A minibinder against a TnsD family Tn7-like transposition protein from Pseudomonas

The starting design is a 64-residue minibinder that lays its first and third helices against a largely helical patch of the target, a Pseudomonas TnsD family protein (possibly just one domain of it). All structures and binding effects here are model predictions, not experimental findings.

Target: MWLYRNDPQWLKARLGKTPGRKEHRRPDNPFAELDSFLAEKIVVCASSIRSRPGKPVRVCKTRIGRELDALSRFEKQLDRLPMCAQALDAVCESVEDFHRRRLAWATEKLVGLKLPFSRSALYRIASIRPPIPGDNE

Starting design: QSVAERLIMAMIRYEVRAFGLEEHQAYLQRVARQLLEKEGLSLKEAIRKILARIDAFRREKAAQ

The two are predicted to dock like this:
Amino acid sequence: MWLYRNDPQWLKARLGKTPGRKEHRRPDNPFAELDSFLAEKIVVCASSIRSRPGKPVRVCKTRIGRELDALSRFEKQLDRLPMCAQALDAVCESVEDFHRRRLAWATEKLVGLKLPFSRSALYRIASIRPPIPGDNE
Amino acid sequence: QSVAERLIMAMIRYEVRAFGLEEHQAYLQRVARQLLEKEGLSLKEAIRKILARIDAFRREKAAQ
């Protein structure tokens, strides 16, 4: 008859601590720190573009990507960058919102330069297509 | 703080500094938190509403 026994000291030495795990993190998304950092840069960059003096530029993925030197990441790796995707969706302008900014700027430019105000001049200065073609006022 | 909250707060800090509206920062940040947490708006809708309030403050300042 033989007796096989588990040594409590061996078991204690081989088992890790259970209560109060010192640090528990999910397996890392290898892009997680970049994602968070870049997402904040996206929001700041968008605000910078909107506040920029002169002819308005559309807040869009391509523009932000160029300014942050991150366009390839936004085009090819965005599914791995969920915070960036959320930030871009939140800050990027619709065509309608962009055109409204352009028209507001063009109006101020016409008034400030004391130029003749007409619908055709407005849309020409704004560099956008008028919504009703052929209306040259 | 959620990711959405961190992003909108960063935007507010930038915008108020850019337009000299720092006196309104605490109010705008409080409104942003309310829009996200209590009204349940998406980040996009909350940003749109915050930008509209910032633009109103800009007009008020320009009229002075």

On binder helix 1, Val3 rests on target Met83, Arg6 hydrogen-bonds to target Ser36, and Leu7 nestles among target Ala39, Glu40, Val43 and Ala87. Binder Met11 meets target Val43, Tyr14 covers target Val44, Ser47 and Ser48, Glu15 hydrogen-bonds to target Ser47, and Phe19 lies on target Ser51. From binder helix 3, Leu43 contacts target Gln86 and Ala90, Lys44 target Ala90, and Leu51 target Arg50.

Each trial mutates the reference, the best design so far, and is judged against it.

1. Q: What follows from changing binder alanine 18 to methionine? A: Predicted binding is greatly reduced. Ala18, on helix 1, only grazes target Ser51, and the methionine variant cannot be placed on the target with confidence. There may be too little room for a long side chain, though that is an inference. Alanine stays.

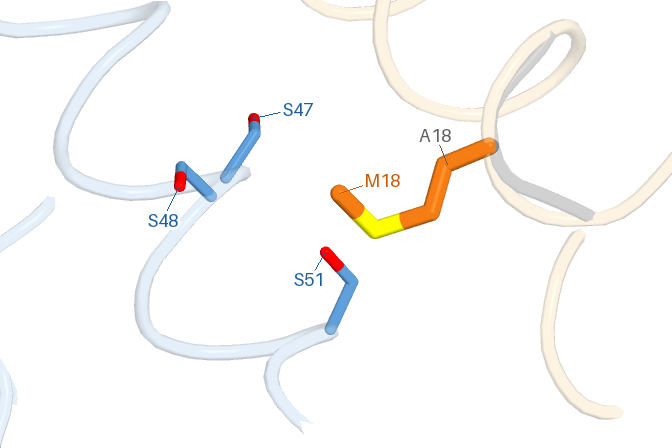
Alanine 18 to methionine, overlaid on the reference pose near target Ser47, Ser48 and Ser51, with the old side chain gray, the new one orange and target residues blue. The close-ups each come from a single predicted structure, whose polar contacts are dashed; the text goes by what most predictions agree on, which may be fewer bonds.

2. Q: How does the binder fare with lysine 44 to alanine, on helix 3? A: By the model, it is far less likely to bind. Lys44 lies against target Ala90, while the variant finds no reliable binding position. Alanine probably lacks the reach that lysine's long chain provides. The starting design remains the reference.

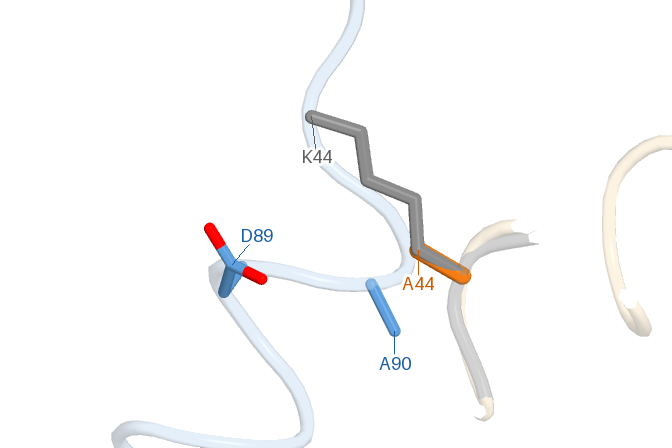
Lysine 44 to alanine, overlaid on the reference pose beside target Asp89 and Ala90.

3. Q: What does methionine 11 to isoleucine do on binder helix 1? A: It is predicted to impair binding severely. Met11 rests on target Val43; with isoleucine, no dependable complex emerges. Both are hydrophobic, so shape is the likely issue: methionine is slender and flexible, whereas isoleucine branches next to the backbone. Methionine is kept.

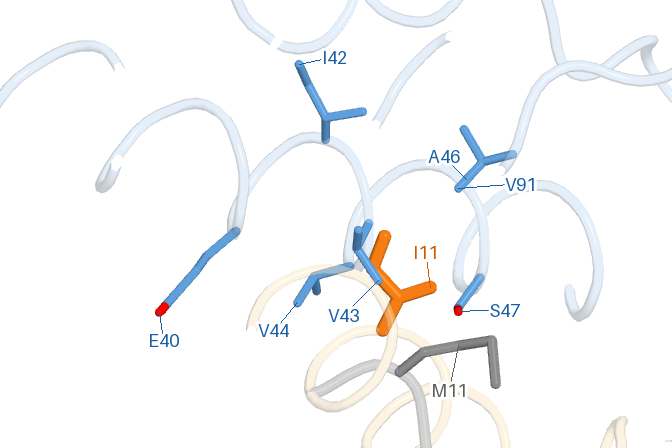
Methionine 11 to isoleucine, overlaid on the reference pose near target Val43, Val44 and Ser47.

4. Q: What comes of binder tyrosine 14 to histidine? A: Predicted binding is greatly improved. Histidine covers the same target residues as tyrosine, Val44, Ser47 and Ser48, while binder Leu43 loses touch with target Gln86. These contacts do not explain the gain, although a smaller polar ring may suit this serine-rich surface. The His14 design becomes the reference.

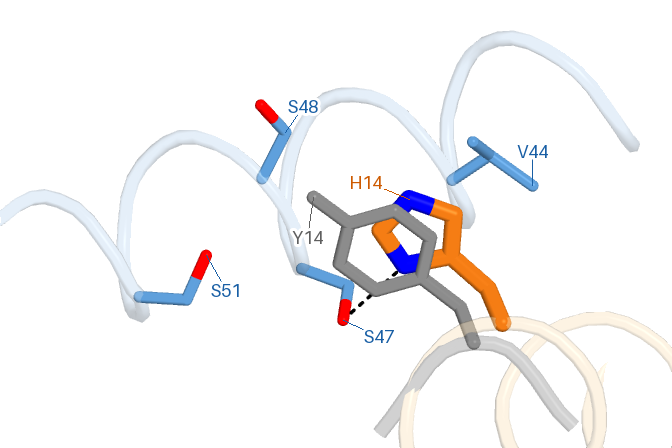
Tyrosine 14 to histidine, with target Val44, Ser47, Ser48 and Ser51.

5. Q: And if that position goes from histidine 14 to isoleucine? A: The design becomes much less likely to bind, by the model. Isoleucine keeps target Val44 and Ser47 but loses Ser48. Elsewhere, binder Glu15 gains a salt bridge to target Arg50 and binder Leu43 regains target Gln86, without making up the loss. Taken with tyrosine, this suggests that neither bulk nor hydrophobicity substitutes for a compact polar ring. His14 stays.

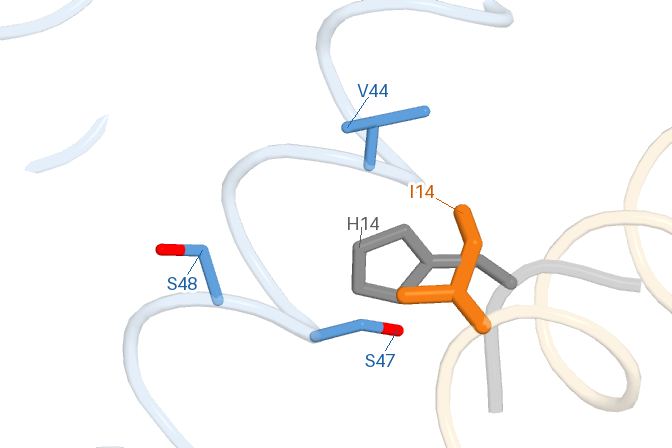
Histidine 14 to isoleucine, with target Val44, Ser47 and Ser48.

6. Q: What is the effect of arginine 6 to aspartate on binder helix 1? A: Predicted binding is sharply reduced. In the reference, Arg6 only brushes target Ser36 and Met83. Aspartate makes no lasting contact, and binder Leu7 loses target Glu40. A negative charge may be unwelcome near target Asp35 and Glu40, which would explain why so light a contact matters. Arginine is retained.

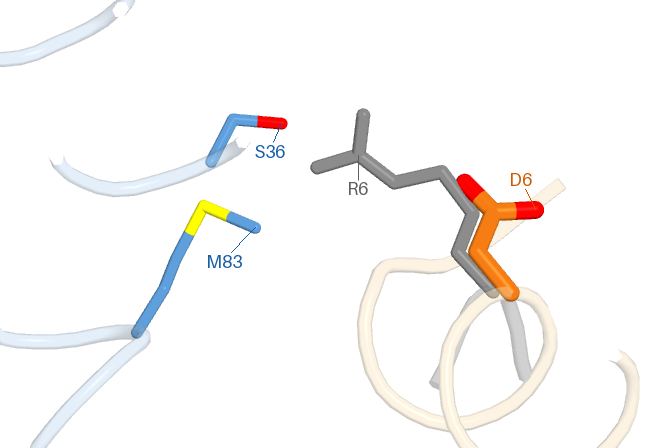
Arginine 6 to aspartate, with target Ser36 and Met83.

7. Q: How does binder leucine 7 to isoleucine turn out? A: This mutation is predicted to impair binding greatly. Leu7 fits among target Ala39, Glu40, Val43 and Ala87, but isoleucine holds only Ala87. The two are isomers, so leucine's branch, set farther from the backbone, seems to be what fills this hollow. The reference keeps leucine.

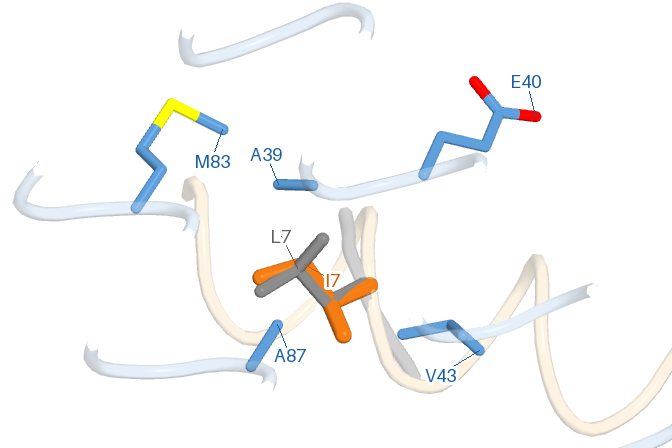
Leucine 7 to isoleucine, with target Ala39, Glu40, Val43 and Ala87.

8. Q: What happens with binder lysine 44 to arginine? A: Predicted binding is essentially unchanged. In the reference, Lys44 lies on target Ala90 and hydrogen-bonds to the backbone of target Asp89. Arginine does both and adds a bond to the backbone of target Cys92, to no evident benefit. Given the alanine result, a long, positive side chain appears to be what counts. Lysine stays.

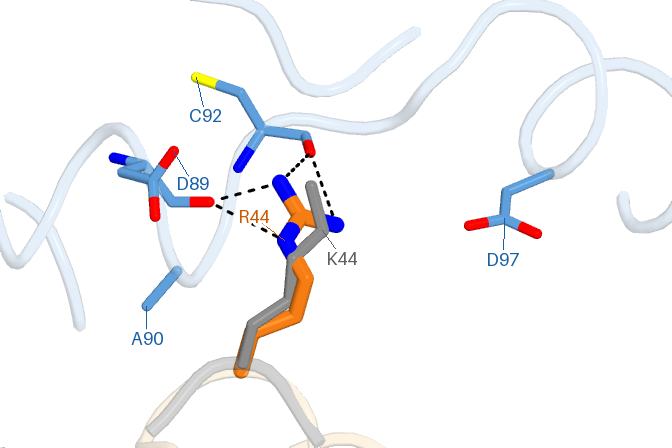
Lysine 44 to arginine, with target Asp89, Ala90 and Cys92.

9. Q: What does the model make of binder glutamate 15 to proline? A: The variant is less likely to bind, by the model. Proline still touches target Ser47 but cannot make glutamate's hydrogen bond to it, and binder Leu43 regaining target Gln86 does not compensate. Proline may also strain helix 1, since it lacks a backbone amide hydrogen. Glu15 is kept.

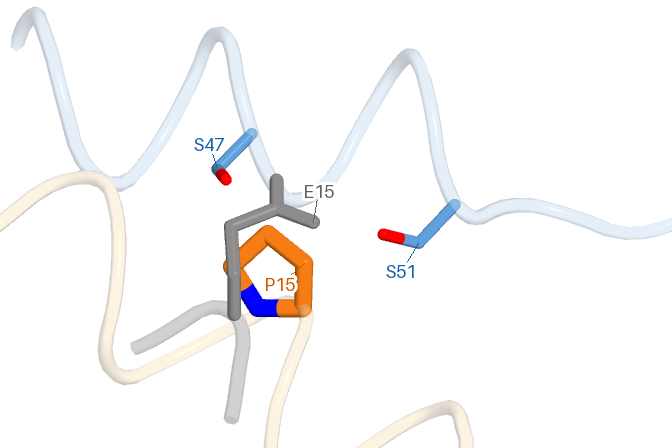
Glutamate 15 to proline, with target Ser47 and Ser51.

10. Q: On binder helix 3, what follows from leucine 43 to isoleucine? A: Predicted binding is reduced. Both side chains rest on target Ala90, so the contacts offer no explanation. Branching beside the backbone may fit less snugly, or suit the helix less well. The reference is unaltered.

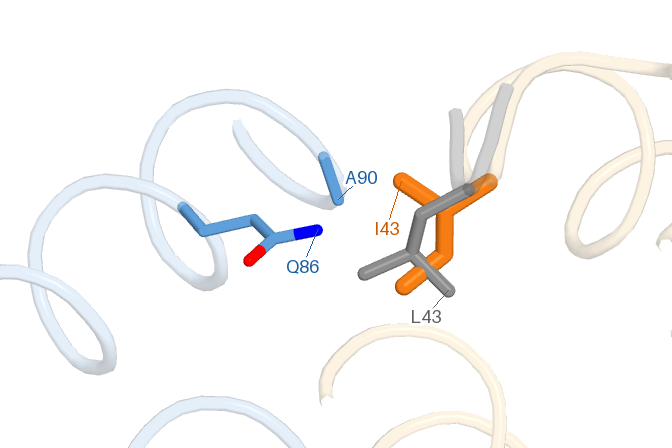
Leucine 43 to isoleucine, with target Gln86 and Ala90.

11. Q: What about binder leucine 43 to asparagine? A: It is predicted to impair binding heavily. Asparagine still meets target Ala90, but offers a polar amide to a methyl group. Binder Val3 and Leu7 pick up target Gln86 and Glu15 pairs with target Arg50, while Leu7 loses target Glu40. Weaker hydrophobic packing and a shifted fit are plausible causes. Leucine stays.

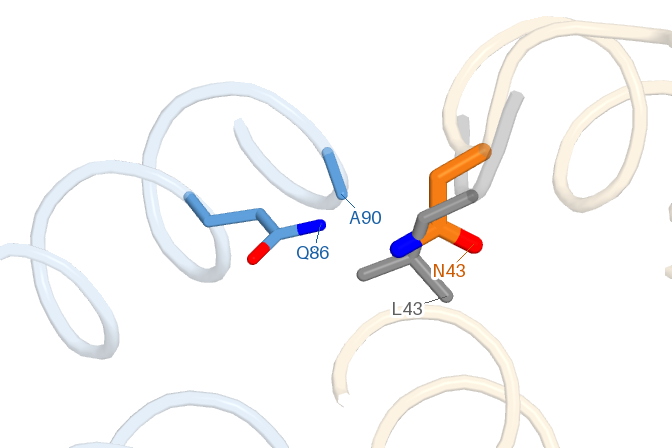
Leucine 43 to asparagine, with target Gln86 and Ala90.

12. Q: How does binder leucine 43 to tyrosine compare? A: The model makes it far less likely to bind. Tyrosine extends beyond target Ala90 to Gln86 and Ala87, and salt bridges form from binder Glu15 to target Arg50 and binder Lys44 to target Asp89. However, binder Leu7 loses target Val43 and Ala87. The ring seems to gain its contacts by crowding Leu7 out, and it is not adopted.

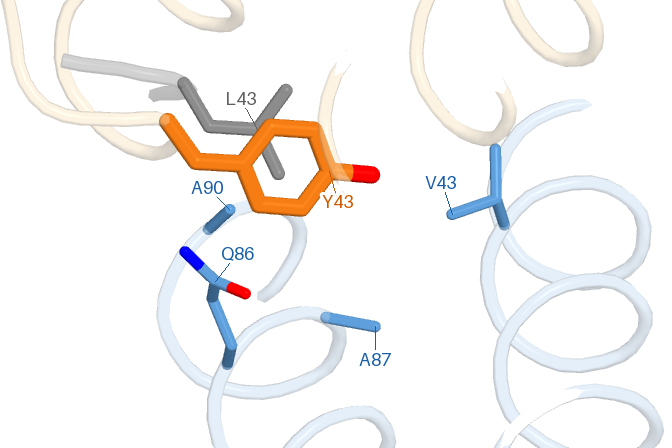
Leucine 43 to tyrosine, with target Val43, Gln86, Ala87 and Ala90.

13. Q: And binder leucine 43 to phenylalanine? A: Predicted binding is reduced, though less than with tyrosine. The ring lies on target Gln86 and Ala90, and the same salt bridges appear. Binder Leu7 loses target Ala87 but keeps target Val43, consistent with milder crowding. Leucine is retained, apparently because the site favors its particular combination of size, shape and hydrophobicity.

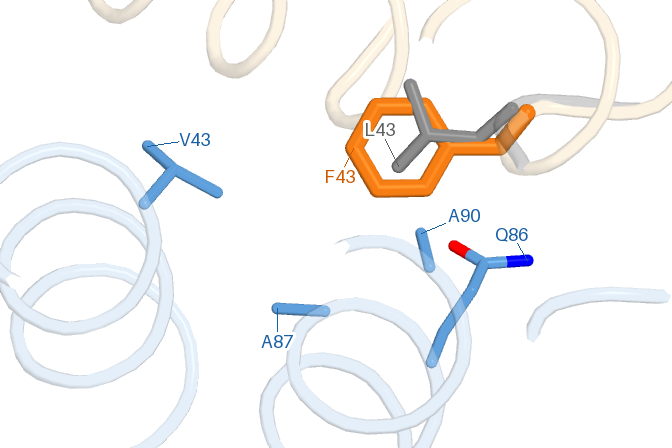
Leucine 43 to phenylalanine, with the old binder overlaid on the new pose near target Val43, Gln86, Ala87 and Ala90.

14. Q: What results from arginine 48 to histidine on binder helix 3? A: The predicted effect on binding is negligible. Arg48 has no persistent partner on the target, and histidine merely skims target Asp97. The position seems to lie at the fringe of the interface. The reference keeps arginine.

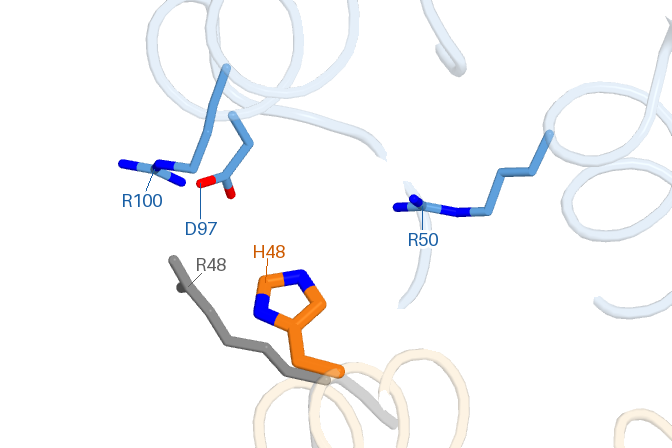
Arginine 48 to histidine, with target Arg50, Asp97 and Arg100.

15. Q: What does binder leucine 7 to arginine do? A: Predicted binding is drastically reduced. Leucine's seat among target Ala39, Glu40, Val43 and Ala87 gives way to a complex the model cannot settle on. Despite the nearby glutamate, this hollow is mostly nonpolar and probably cannot house a long, charged side chain. Leu7 stays.

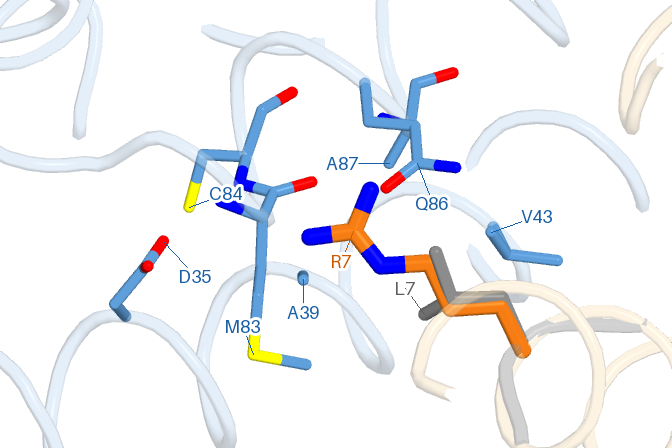
Leucine 7 to arginine, overlaid on the reference pose near target Ala39, Val43, Met83 and Ala87.

16. Q: How does alanine 10 to valine, on binder helix 1, play out? A: It is predicted to improve binding. Ala10 touches target Glu40; valine keeps that contact and also reaches target Val43, probably extending the hydrophobic patch made by binder Leu7 and Met11. Binder Glu15 pairs with target Arg50 and binder Leu43 meets target Gln86, but both also occur in poorer variants. Val10 joins His14 in the new reference.

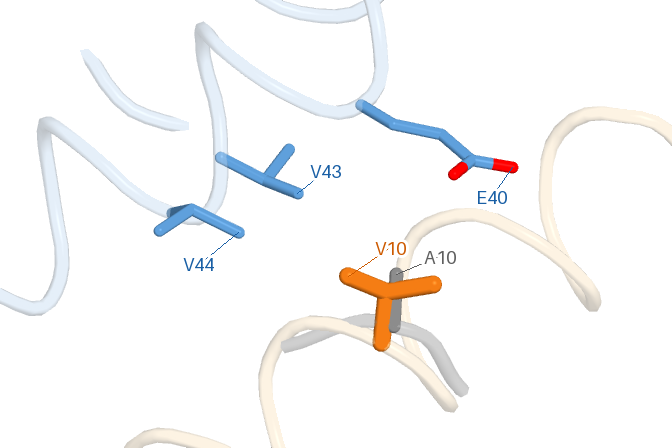
Alanine 10 to valine, with target Glu40, Val43 and Val44.

17. Q: What follows from binder valine 3 to arginine? A: The design is about as likely to bind as before, by the model. Arginine rests on target Met83 as valine does, presumably through its hydrocarbon stem. Binder Leu7 also gains target Met83, while binder Arg48 comes near the like-charged target Arg100. This end of helix 1 seems tolerant, and valine stays.

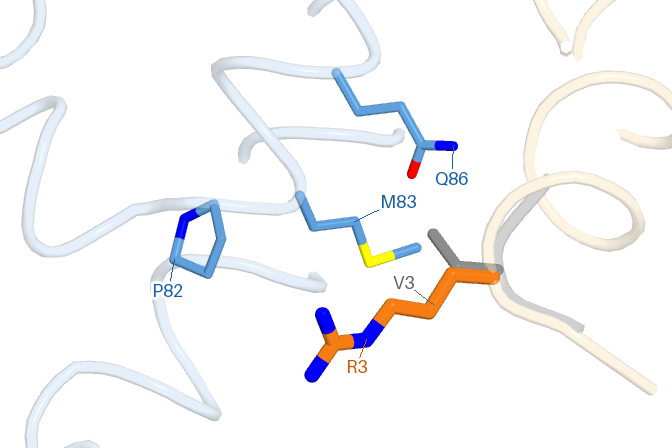
Valine 3 to arginine, with target Pro82, Met83 and Gln86.

18. Q: What is the effect of binder leucine 7 to threonine? A: Predicted binding is reduced. Where leucine engages target Ala39, Glu40, Val43 and Ala87, threonine only grazes Val43. Binder Val10 loses target Val43 too, and binder Arg48 nears target Arg100. Threonine is probably too short and polar to fill the hollow, so leucine is kept.

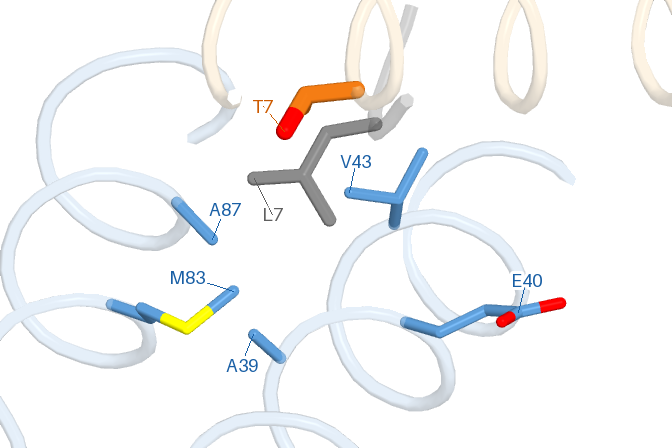
Leucine 7 to threonine, with target Ala39, Glu40, Val43 and Ala87.

The best design overall carries tyrosine 14 to histidine and alanine 10 to valine. Its predicted binding is greatly improved over the start, and its interface is modelled with confidence.

Final design: QSVAERLIMVMIRHEVRAFGLEEHQAYLQRVARQLLEKEGLSLKEAIRKILARIDAFRREKAAQ

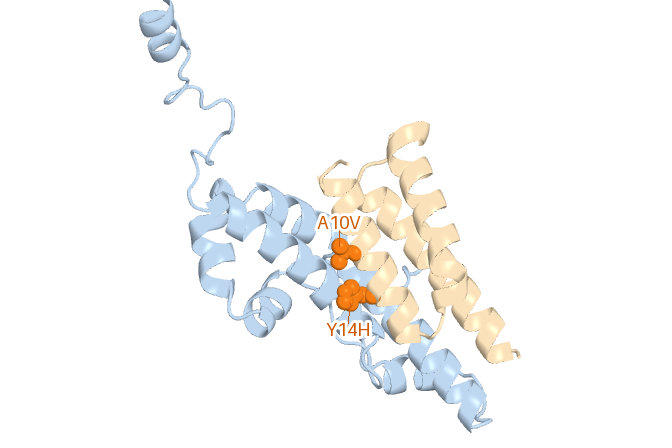
The whole final complex, with the target pale blue, the binder pale orange and the side chains that differ from the start as orange spheres.

For this target, the predictions favor a closely fitted hydrophobic core: binder Leu7 in the hollow between target Ala39, Glu40, Val43 and Ala87, Val10 and flexible Met11 on target Val43, and Leu43 on target Gln86 and Ala90. Around it, they favor a compact polar ring at binder position 14, whose firm contact in the final model is target Val44, and Glu15 facing target Ser47 and Arg50. Binder position 44 does best with a long, positive side chain, and position 6 with arginine over aspartate. Binder positions 3 and 48 tolerate the mutations tried, while Phe19 and Leu51 make contacts that remain untested.

In the binder, the predictions argue against isoleucine at 7, 11, 14 or 43, polar or charged residues at 7, asparagine or aromatic rings at 43, proline at 15, methionine at 18 and alanine at 44. Extra contacts and salt bridges do not in themselves improve predicted binding, especially when they come at the expense of Leu7's fit.